# Designing a minibinder for a ROK family protein

A tyrosine on one helix of this ROK family protein offers a broad aromatic ring for a binder to lean on. A 78-residue helical minibinder starts out modelled against it and the neighbouring loops and strands. All structures and effects described here come from a structural model, so they are plausible predictions that remain untested.

Target sequence: MKDENNQFITTVAILTRRLKEGKSYDDFRKAWYHTTGFGVEGKEKGGSNKMVTLINVFDPREIVVLGFATTTLEQLKDALDIDVTYRGENPMDKIIEPEIGRKFCAVISEDDFSAVGEIPYKPPGVAGKETNMEEFYKNLKALERLFEEASKKRDEINEARKREERRGNT

Starting binder sequence: SIPALFPILERAAEKAGPFSDRMRALIDEFRQATNASEFGALLEKNRSELRELAEKSILGPLFVEVLGSILYNYEEQE

The two are predicted to dock like this:
């Protein structure tokens, strides 16, 4: 029987980078071409993609990117496999420091308190059914394995690149 | 480098499901550019198609980002 884990899961990748001294957000943005200039709204069923880029108020060289993705596990695996290879081939090491903070989170709840005056007579019981905690934690375990696999591949690519640089430069 | 980035586009197209043929057509077109000016012109020419891909394909945003990386590499060579 085919695995029923083809449900959509919303994840957030939190990537903390540091600009090298003398580099600006504009330098980073030129090297990291991204979809905001093409008008991606981020409201797409089963395929929503959204990024929020933050500058630390107390340390403007620190850039934090929040990458939202709503995918099946299979779609995420495919995207990660390609992304890890791409990042390894394009490390942006002239613009950002090599230390990149990475946290990968599954969205467990989302609350919008800006809906002033909206009082539902019947709370949506469907939300409780669709927030099956057993299924959520099962998916969380699958995500853990997937991101560990991606991290190992990233480390392998980075180590290979470092060996090539040492051999090529001696 | 630019030669290493086109294979990434091909892998994205391979996994793009219903968008695969559209991505391959774009790759063929973008391959014809030989400098930043030509590549940038193709990005502008295809702005609407790229926006649709980024909006509707799971791999669309990555595909567009890799195209931007190629442009950046052309600009750095000049």
């Amino acid at each position: 029987m085919k695995d029923e884990n083809n449900q959509f899961i919303t994840t957030v990748a939190i990537l903390t980078r540091r600009l090298k001294e003398g580099k600006s957000y504009d330098d980073f943005r030129k090297a990291w071409y991204h979809t905001t200039g093409f008008g991606v709204e981020g409201k797409e069923k089963g395929g929503s993609n959204k990024m929020v880029t933050l500058i630390n108020v107390f340390d403007p060289r620190e850039i934090v990117v929040l990458g939202f993705a709503t995918t099946t596990l299979e779609q995420l695996k495919d995207a990660l496999d390609i992304d890890v290879t791409y990042r390894g081939e394009n490390p942006m090491d002239k613009i950002i420091e090599p230390e990149i903070g990475r946290k990968f989170c599954a969205v467990i709840s989302e609350d919008d308190f800006s809906a002033v005056g909206e009082i539902p007579y019947k709370p949506p019981g469907v939300a409780g059914k669709e927030t099956n905690m057993e299924e959520f934690y099962k998916n969380l375990k699958a995500l853990e394995r997937l991101f560990e696999e991606a991290s190992k591949k990233r480390d392998e690519i980075n180590e290979a690149r470092k060996r090539e640089e040492r051999r090529g430069n001696t | 480098s630019i030669p290493a980035l086109f294979p990434i586009l091909e892998r994205a197209a391979e996994k793009a499901g219903p968008f695969s043929d559209r991505m391959r057509a774009l790759i063929d077109e973008f391959r014809q550019a030989t400098n930043a000016s030509e590549f940038g012109a193709l990005l502008e020419k295809n702005r609407s198609e790229l926006r649709e891909l980024a909006e509707k394909s799971i791999l669309g945003p990555l595909f567009v980002e890799v195209l931007g990386s190629i442009l950046y590499n052309y600009e750095e060579q000049e």

That tyrosine is target Tyr86, met by binder helices 1 and 4, while binder helix 3 rests on target Phe38. Each step mutates the binder and is compared with the best design so far. Mutations carry forward only where stated.

## Helix 2, away from the interface

Step 1. What does p.Arg31Lys do in helix 2?

Prediction: It ranks worse. Binder Arg31 has no lasting contact with the target, and lysine keeps its charge, yet the variant cannot be placed reliably. The contacts do not explain why.

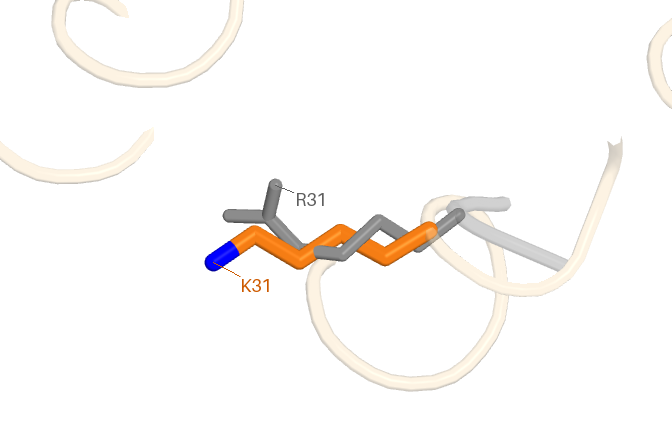
Binder p.Arg31Lys, with the old side chain gray and the new one orange; target residues, blue in close-ups, are too distant to appear here. In every panel, a dashed line is a polar contact in that particular model; the discussion ignores those that don't recur across predictions.

## Helix 4 and the surrounding contacts

Step 2. How do p.Asn46His, p.Ser48Asp and p.Pro61Met fare together?

Prediction: Computed binding goes up, and all three carry forward. Binder positions 46 and 48 stay clear of the target. Pro61 lies against target Asn49, whereas the longer, flexible Met61 also reaches target Met51. Elsewhere, binder Ile58 gains target Ala69 and Ala79, while binder Arg11 loses its salt bridge to target Asp81. Added nonpolar packing is a plausible cause, though no mutation is tested alone.

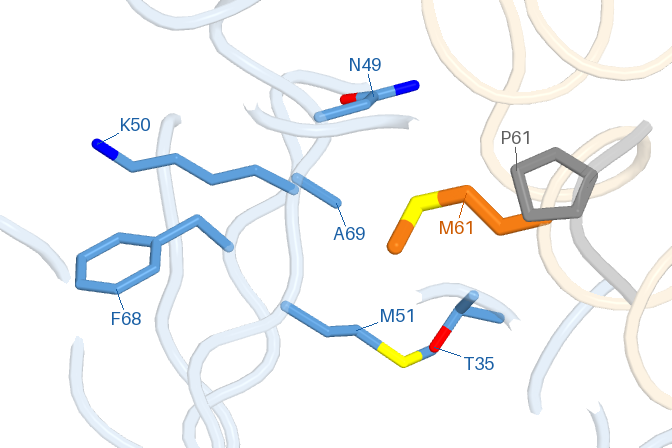
Binder p.Pro61Met near target Asn49, Met51 and Phe68.

Step 3. What follows from p.Arg11Lys, p.Leu62Glu and p.Tyr72Arg?

Prediction: The set ranks far worse, with no dependable pose. Beforehand, binder Arg11 hydrogen-bonds to target Thr85, Leu62 covers target Ile82 and Tyr86, and Tyr72 lies on target Lys30 and Ala31. Putting charges at the two packing positions may be costly, but the effects cannot be separated.

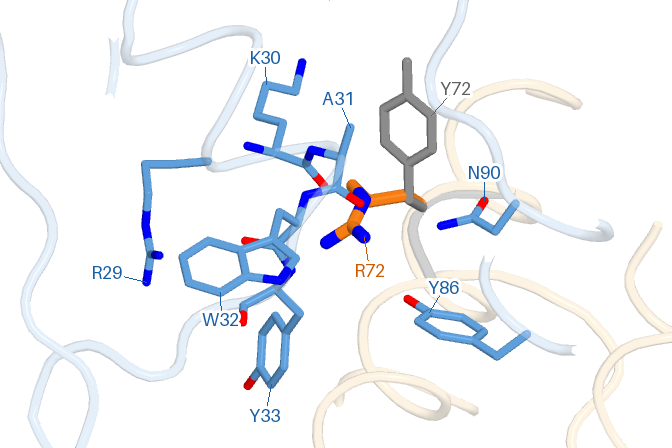
Binder p.Tyr72Arg, overlaid on the earlier pose, near target Lys30, Ala31 and Tyr33.

Step 4. How does the design respond to p.Met61Gln with p.Gly68Ile?

Prediction: Predicted affinity is much lower, and the binder's placement becomes uncertain. Glutamine puts a polar amide where binder Met61 meets target Asn49 and Met51. Isoleucine adds bulk where binder Gly68 only grazes target Tyr33, perhaps crowding a close approach. Either could be responsible.

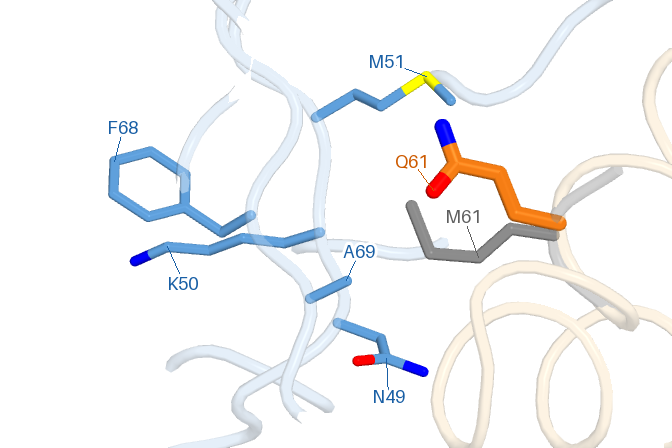
Binder p.Met61Gln, overlaid on the earlier pose, near target Asn49, Met51 and Phe68.

Step 5. What about p.Met61Phe alone?

Prediction: It is predicted to be neutral, so methionine stays. The ring keeps the contact with target Met51 but gives up Asn49, and binder Ile58 loses target Ala69. This spot seems to accept either hydrophobic shape.

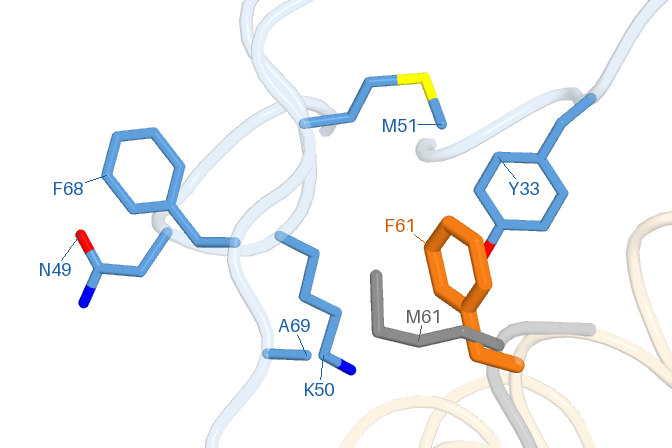
Binder p.Met61Phe near target Asn49, Met51 and Phe68.

Step 6. What happens with p.Arg51His, p.Glu55Lys and p.Leu62Thr?

Prediction: Computed binding goes down sharply. Binder position 51 trades target Phe38 for Val40. Lys55 forms a salt bridge with target Glu44, where Glu55 only brushed the same loop. Thr62, smaller and more polar than leucine, loses target Tyr86 and scarcely reaches Ile82. The new charge pair apparently cannot offset the lost packing.

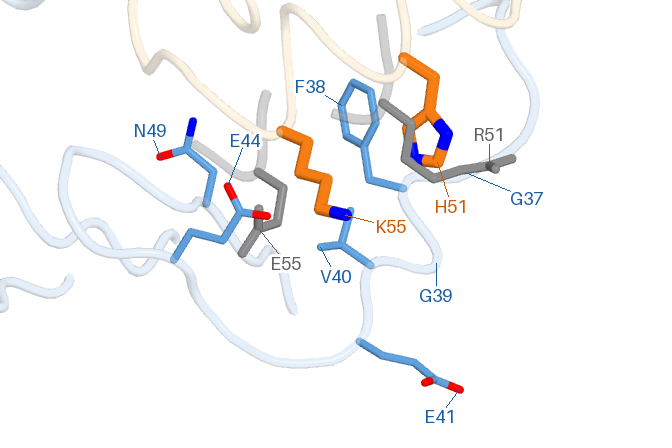
Binder p.Glu55Lys and p.Arg51His near target Phe38, Val40, Glu44 and Asn49.

Step 7. How does p.Leu62Trp fare by itself?

Prediction: It is predicted to be deleterious. Binder Leu62 sits on target Ile82 and Tyr86; tryptophan keeps Tyr86 but exchanges Ile82 for Ala79 and Asp83. The large, rigid ring probably fits this helix face less well, despite touching more of it.

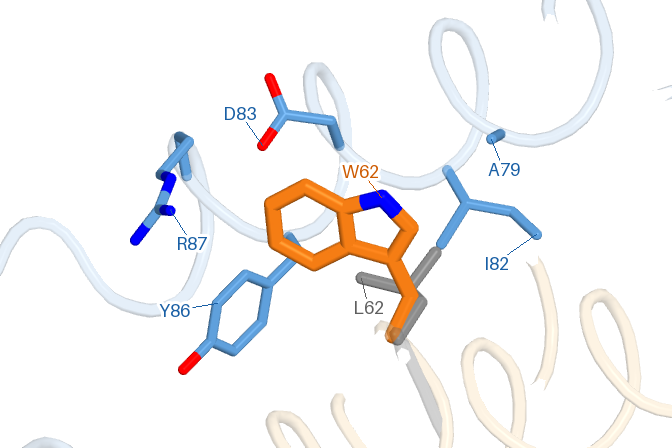
Binder p.Leu62Trp near target Ala79, Ile82, Asp83 and Tyr86.

Step 8. What comes of p.Ser1Leu, p.Leu59Lys and p.Leu71Ile?

Prediction: The variant ranks far worse and finds no convincing pose. Previously, binder Ser1 skims target Glu89, Leu59 rests on target Ala79, and Leu71 on target Tyr33. A charge facing alanine's methyl group is one suspect, although the other mutations may contribute.

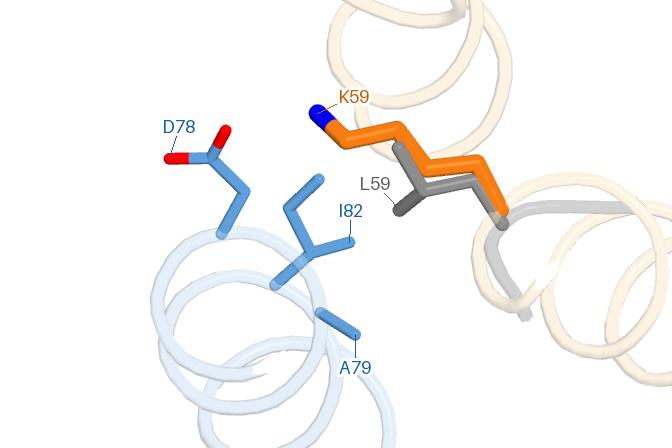
Binder p.Leu59Lys, overlaid on the earlier pose, near target Asp78, Ala79 and Ile82.

Step 9. What is the effect of p.Ala54Asn with p.Val66Asn?

Prediction: The pair is predicted to be very harmful, leaving the complex poorly defined. Binder Ala54 has a backbone hydrogen bond to target Asn49, and Val66 leans on target Tyr86. Asparagine favors helices less than alanine does and covers a ring less well than valine, so both changes could matter.

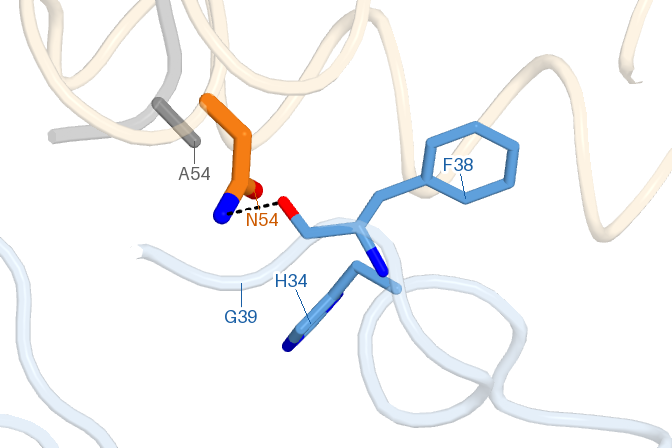
Binder p.Ala54Asn near target His34, Phe38 and Gly39.

Step 10. What does p.Leu59Phe do alone?

Prediction: It is predicted to be beneficial and carries forward. Binder Leu59 reaches only target Ala79, while phenylalanine spreads across Gln75, Asp78, Ala79 and Ile82. Alanine's small side chain likely leaves a shallow hollow that a flat ring can fill. Nearby, binder Leu62 gains target Ala79 and Asp83.

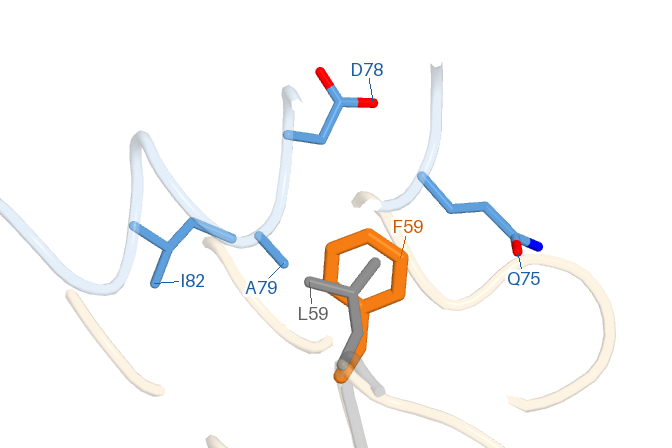
Binder p.Leu59Phe near target Gln75, Asp78, Ala79 and Ile82.

Step 11. And p.Leu71Tyr?

Prediction: It ranks about the same, and leucine stays. Binder Leu71 touches target Tyr33, whereas tyrosine finds no stable partner. That contact therefore seems to contribute little.

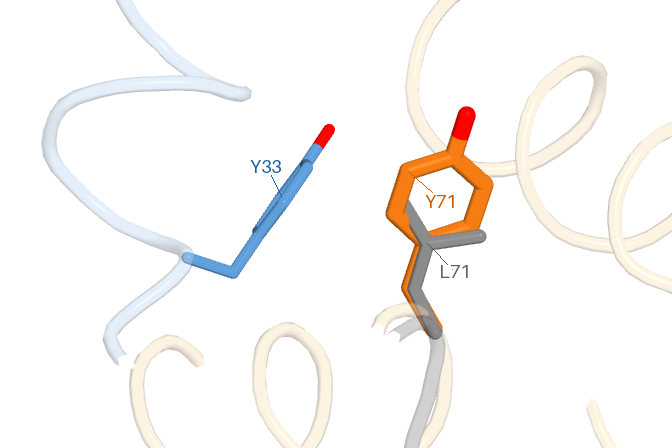
Binder p.Leu71Tyr near target Tyr33.

## Helix 1 and the Phe38 loop

Step 12. How do p.Ile8Val, p.Asp48Trp and p.Gly68Tyr combine?

Prediction: Predicted affinity is far lower. Binder Ile8 spans target Thr85, Tyr86 and Glu89, but the shorter valine keeps only Tyr86. Position 48 remains out of contact. Binder Tyr68 presses on target Tyr33 and Thr35, while binder Ala64's future site, here Val64, loses target His34 and Phe38. The ring may wedge the surfaces apart, though the shortening at position 8 could matter too.

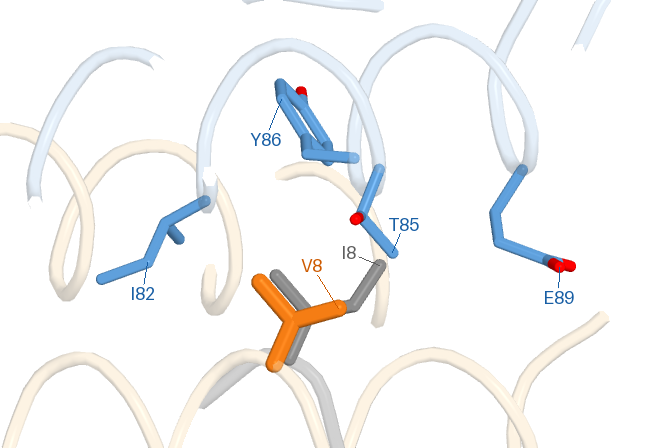
Binder p.Ile8Val near target Thr85, Tyr86 and Glu89.

Step 13. What results from p.Ala12Leu with p.Val64Ala?

Prediction: The pair ranks better and carries forward. Binder Leu12 settles on target Ile82, which alanine hardly reached. Binder Ala64 keeps target Phe38 but releases His34. Hydrogen bonds appear between the backbones of binder Glu55 and target Asn49, and between binder Asn73 and target Asn90, while binder Met61 loses target Met51 and Leu62 loses target Ile82. Filling one gap while trimming elsewhere may reseat the binder, but the credit cannot be divided.

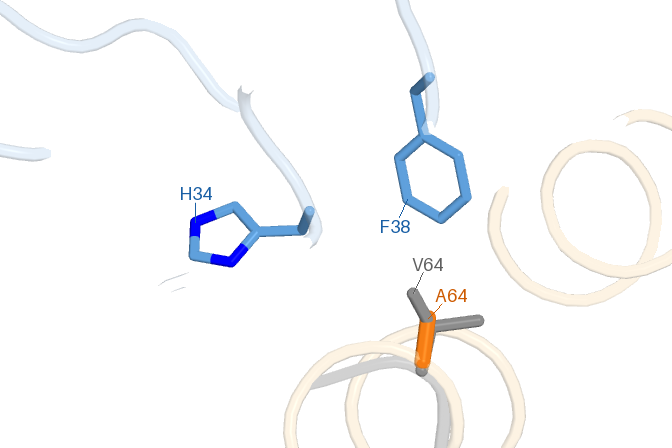
Binder p.Val64Ala near target His34 and Phe38.

Step 14. Where do p.Leu5Val and p.Glu55Tyr lead?

Prediction: Computed binding goes down steeply. Binder Val5 still meets target Tyr86, and Tyr55 retains a backbone hydrogen bond with target Asn49. Elsewhere, binder Arg11 swaps its bond to target Thr85 for a salt bridge with Asp81, and binder Arg47 loses its salt bridge to target Glu41. These shifts only partly explain so large a drop.

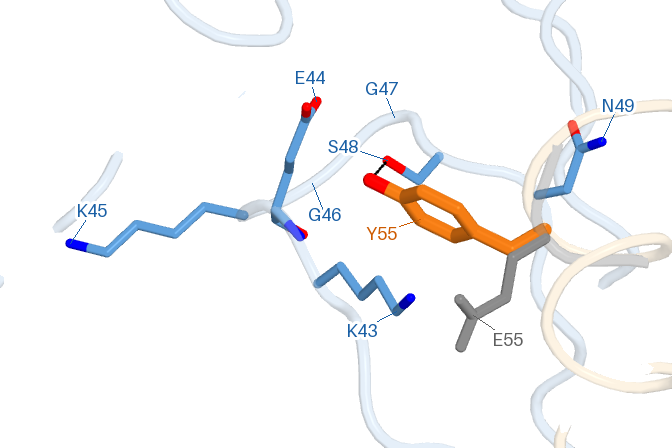
Binder p.Glu55Tyr near target Glu44, Gly47 and Asn49.

## The middle of the site

Step 15. How do p.Glu52Lys, p.Leu62Thr and p.Glu65Phe fare?

Prediction: Together they rank worse. Binder Lys52 gains a contact with target Glu44, while Thr62 lets go of target Ala79. Binder Glu65 hydrogen-bonds to target Trp32 and forms a salt bridge with Arg87. Phenylalanine loses both, lying instead against target Tyr33, Thr36, Met51 and Tyr86. Those polar partners may be missed, though position 62 clouds the comparison.

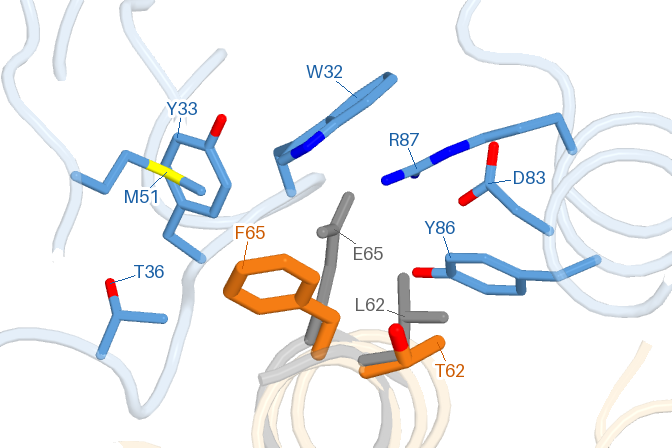
Binder p.Glu65Phe and p.Leu62Thr near target Trp32, Met51, Tyr86 and Arg87.

Step 16. What do p.Ile58Gln and p.Gly68Trp do?

Prediction: They are predicted to be strongly deleterious, and no reliable pose emerges. Binder Ile58 nestles among target Ala69, Thr71 and Ala79, a largely nonpolar patch that probably suits an amide poorly. Binder Gly68 just skirts target Ala31 and Tyr33. Every larger residue tried there accompanies a steep decline, but always alongside other mutations.

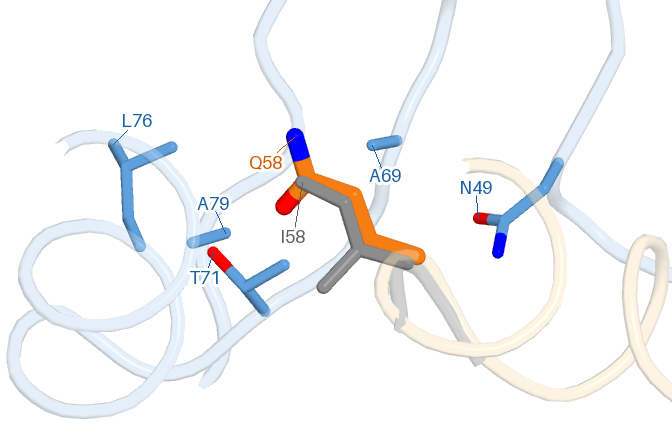
Binder p.Ile58Gln, overlaid on the earlier pose, near target Ala69, Thr71 and Ala79.

Step 17. What does p.Glu65Trp do on its own?

Prediction: Predicted affinity is lower. Tryptophan lies against target Trp32, Met51, Tyr86 and Arg87 and makes a backbone hydrogen bond with Tyr86. However, glutamate's hydrogen bond to Trp32 and salt bridge to Arg87 disappear. This single mutation suggests that the site values a carboxylate above extra aromatic surface.

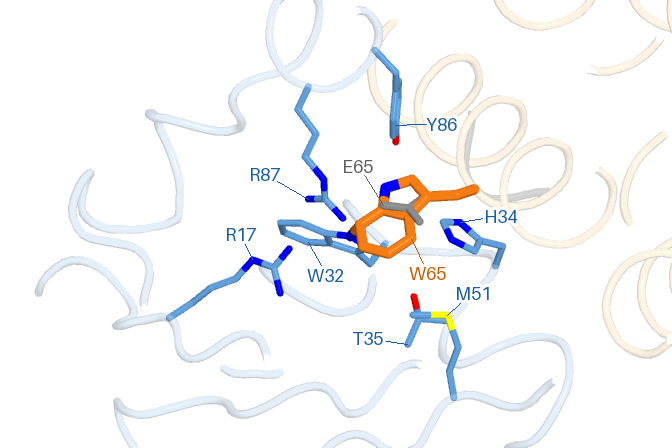
Binder p.Glu65Trp near target Trp32, Met51, Tyr86 and Arg87.

Step 18. What follows from p.Arg51Lys, p.Phe59Leu and p.Glu65Ile?

Prediction: The combination ranks far worse. Binder Lys51 leaves target Phe38 for Val40 and approaches the like-charged target Lys43. Binder Leu59 keeps only target Ala79, losing Gln75 and Asp78. Binder Ile65 meets target Tyr33, Met51 and Tyr86 but cannot replace glutamate's polar bonds. The losses at positions 59 and 65 agree with the single mutations there.

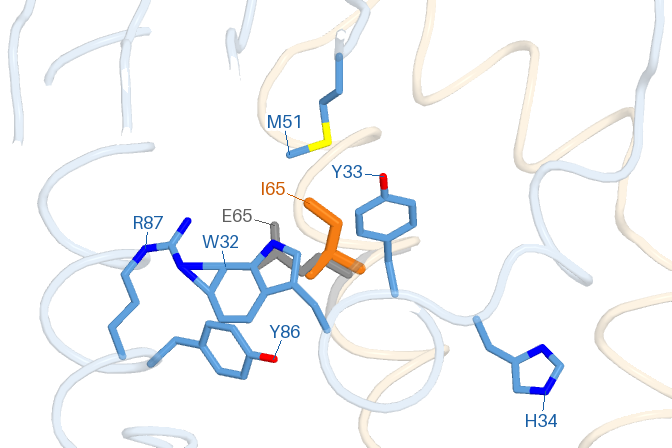
Binder p.Glu65Ile near target Trp32, Tyr33, Tyr86 and Arg87.

## What the target wants

The best design overall comes from step 13. It carries p.Ala12Leu, p.Asn46His, p.Ser48Asp, p.Leu59Phe, p.Pro61Met and p.Val64Ala, ranks far better than the start, and has a confidently predicted interface.

Final binder sequence: SIPALFPILERLAEKAGPFSDRMRALIDEFRQATNASEFGALLEKHRDELRELAEKSIFGMLFAEVLGSILYNYEEQE

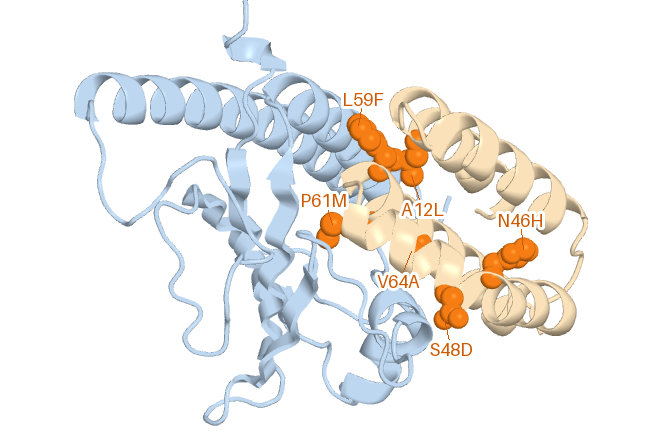
The final complex, with the target pale blue, the binder pale orange and the side chains that differ from the start as orange spheres.

The predictions favor hydrophobic cover along the target helix that bears Tyr86. Binder Leu5, Ile8 and Val66 surround that ring, Leu12 meets target Ile82, and Ile58, Phe59 and Leu62 gather around target Ala79. Size matters by position: phenylalanine does better than leucine at 59, leucine does better than tryptophan at 62, and methionine or phenylalanine serves at 61.

Among polar contacts, the clearest preference is for binder Glu65, paired with target Trp32 and Arg87. The favored design also keeps binder Arg11 bonded to target Thr85, and binder Arg51 and the small Ala64 against target Phe38, although these positions are never varied alone.

The predictions argue against hydrophobic replacements for binder Glu65. More tentatively, since the evidence comes from combined mutations, they disfavor bulk at binder Gly68 and polar or charged side chains at binder positions 58, 59, 61, 62 and 66.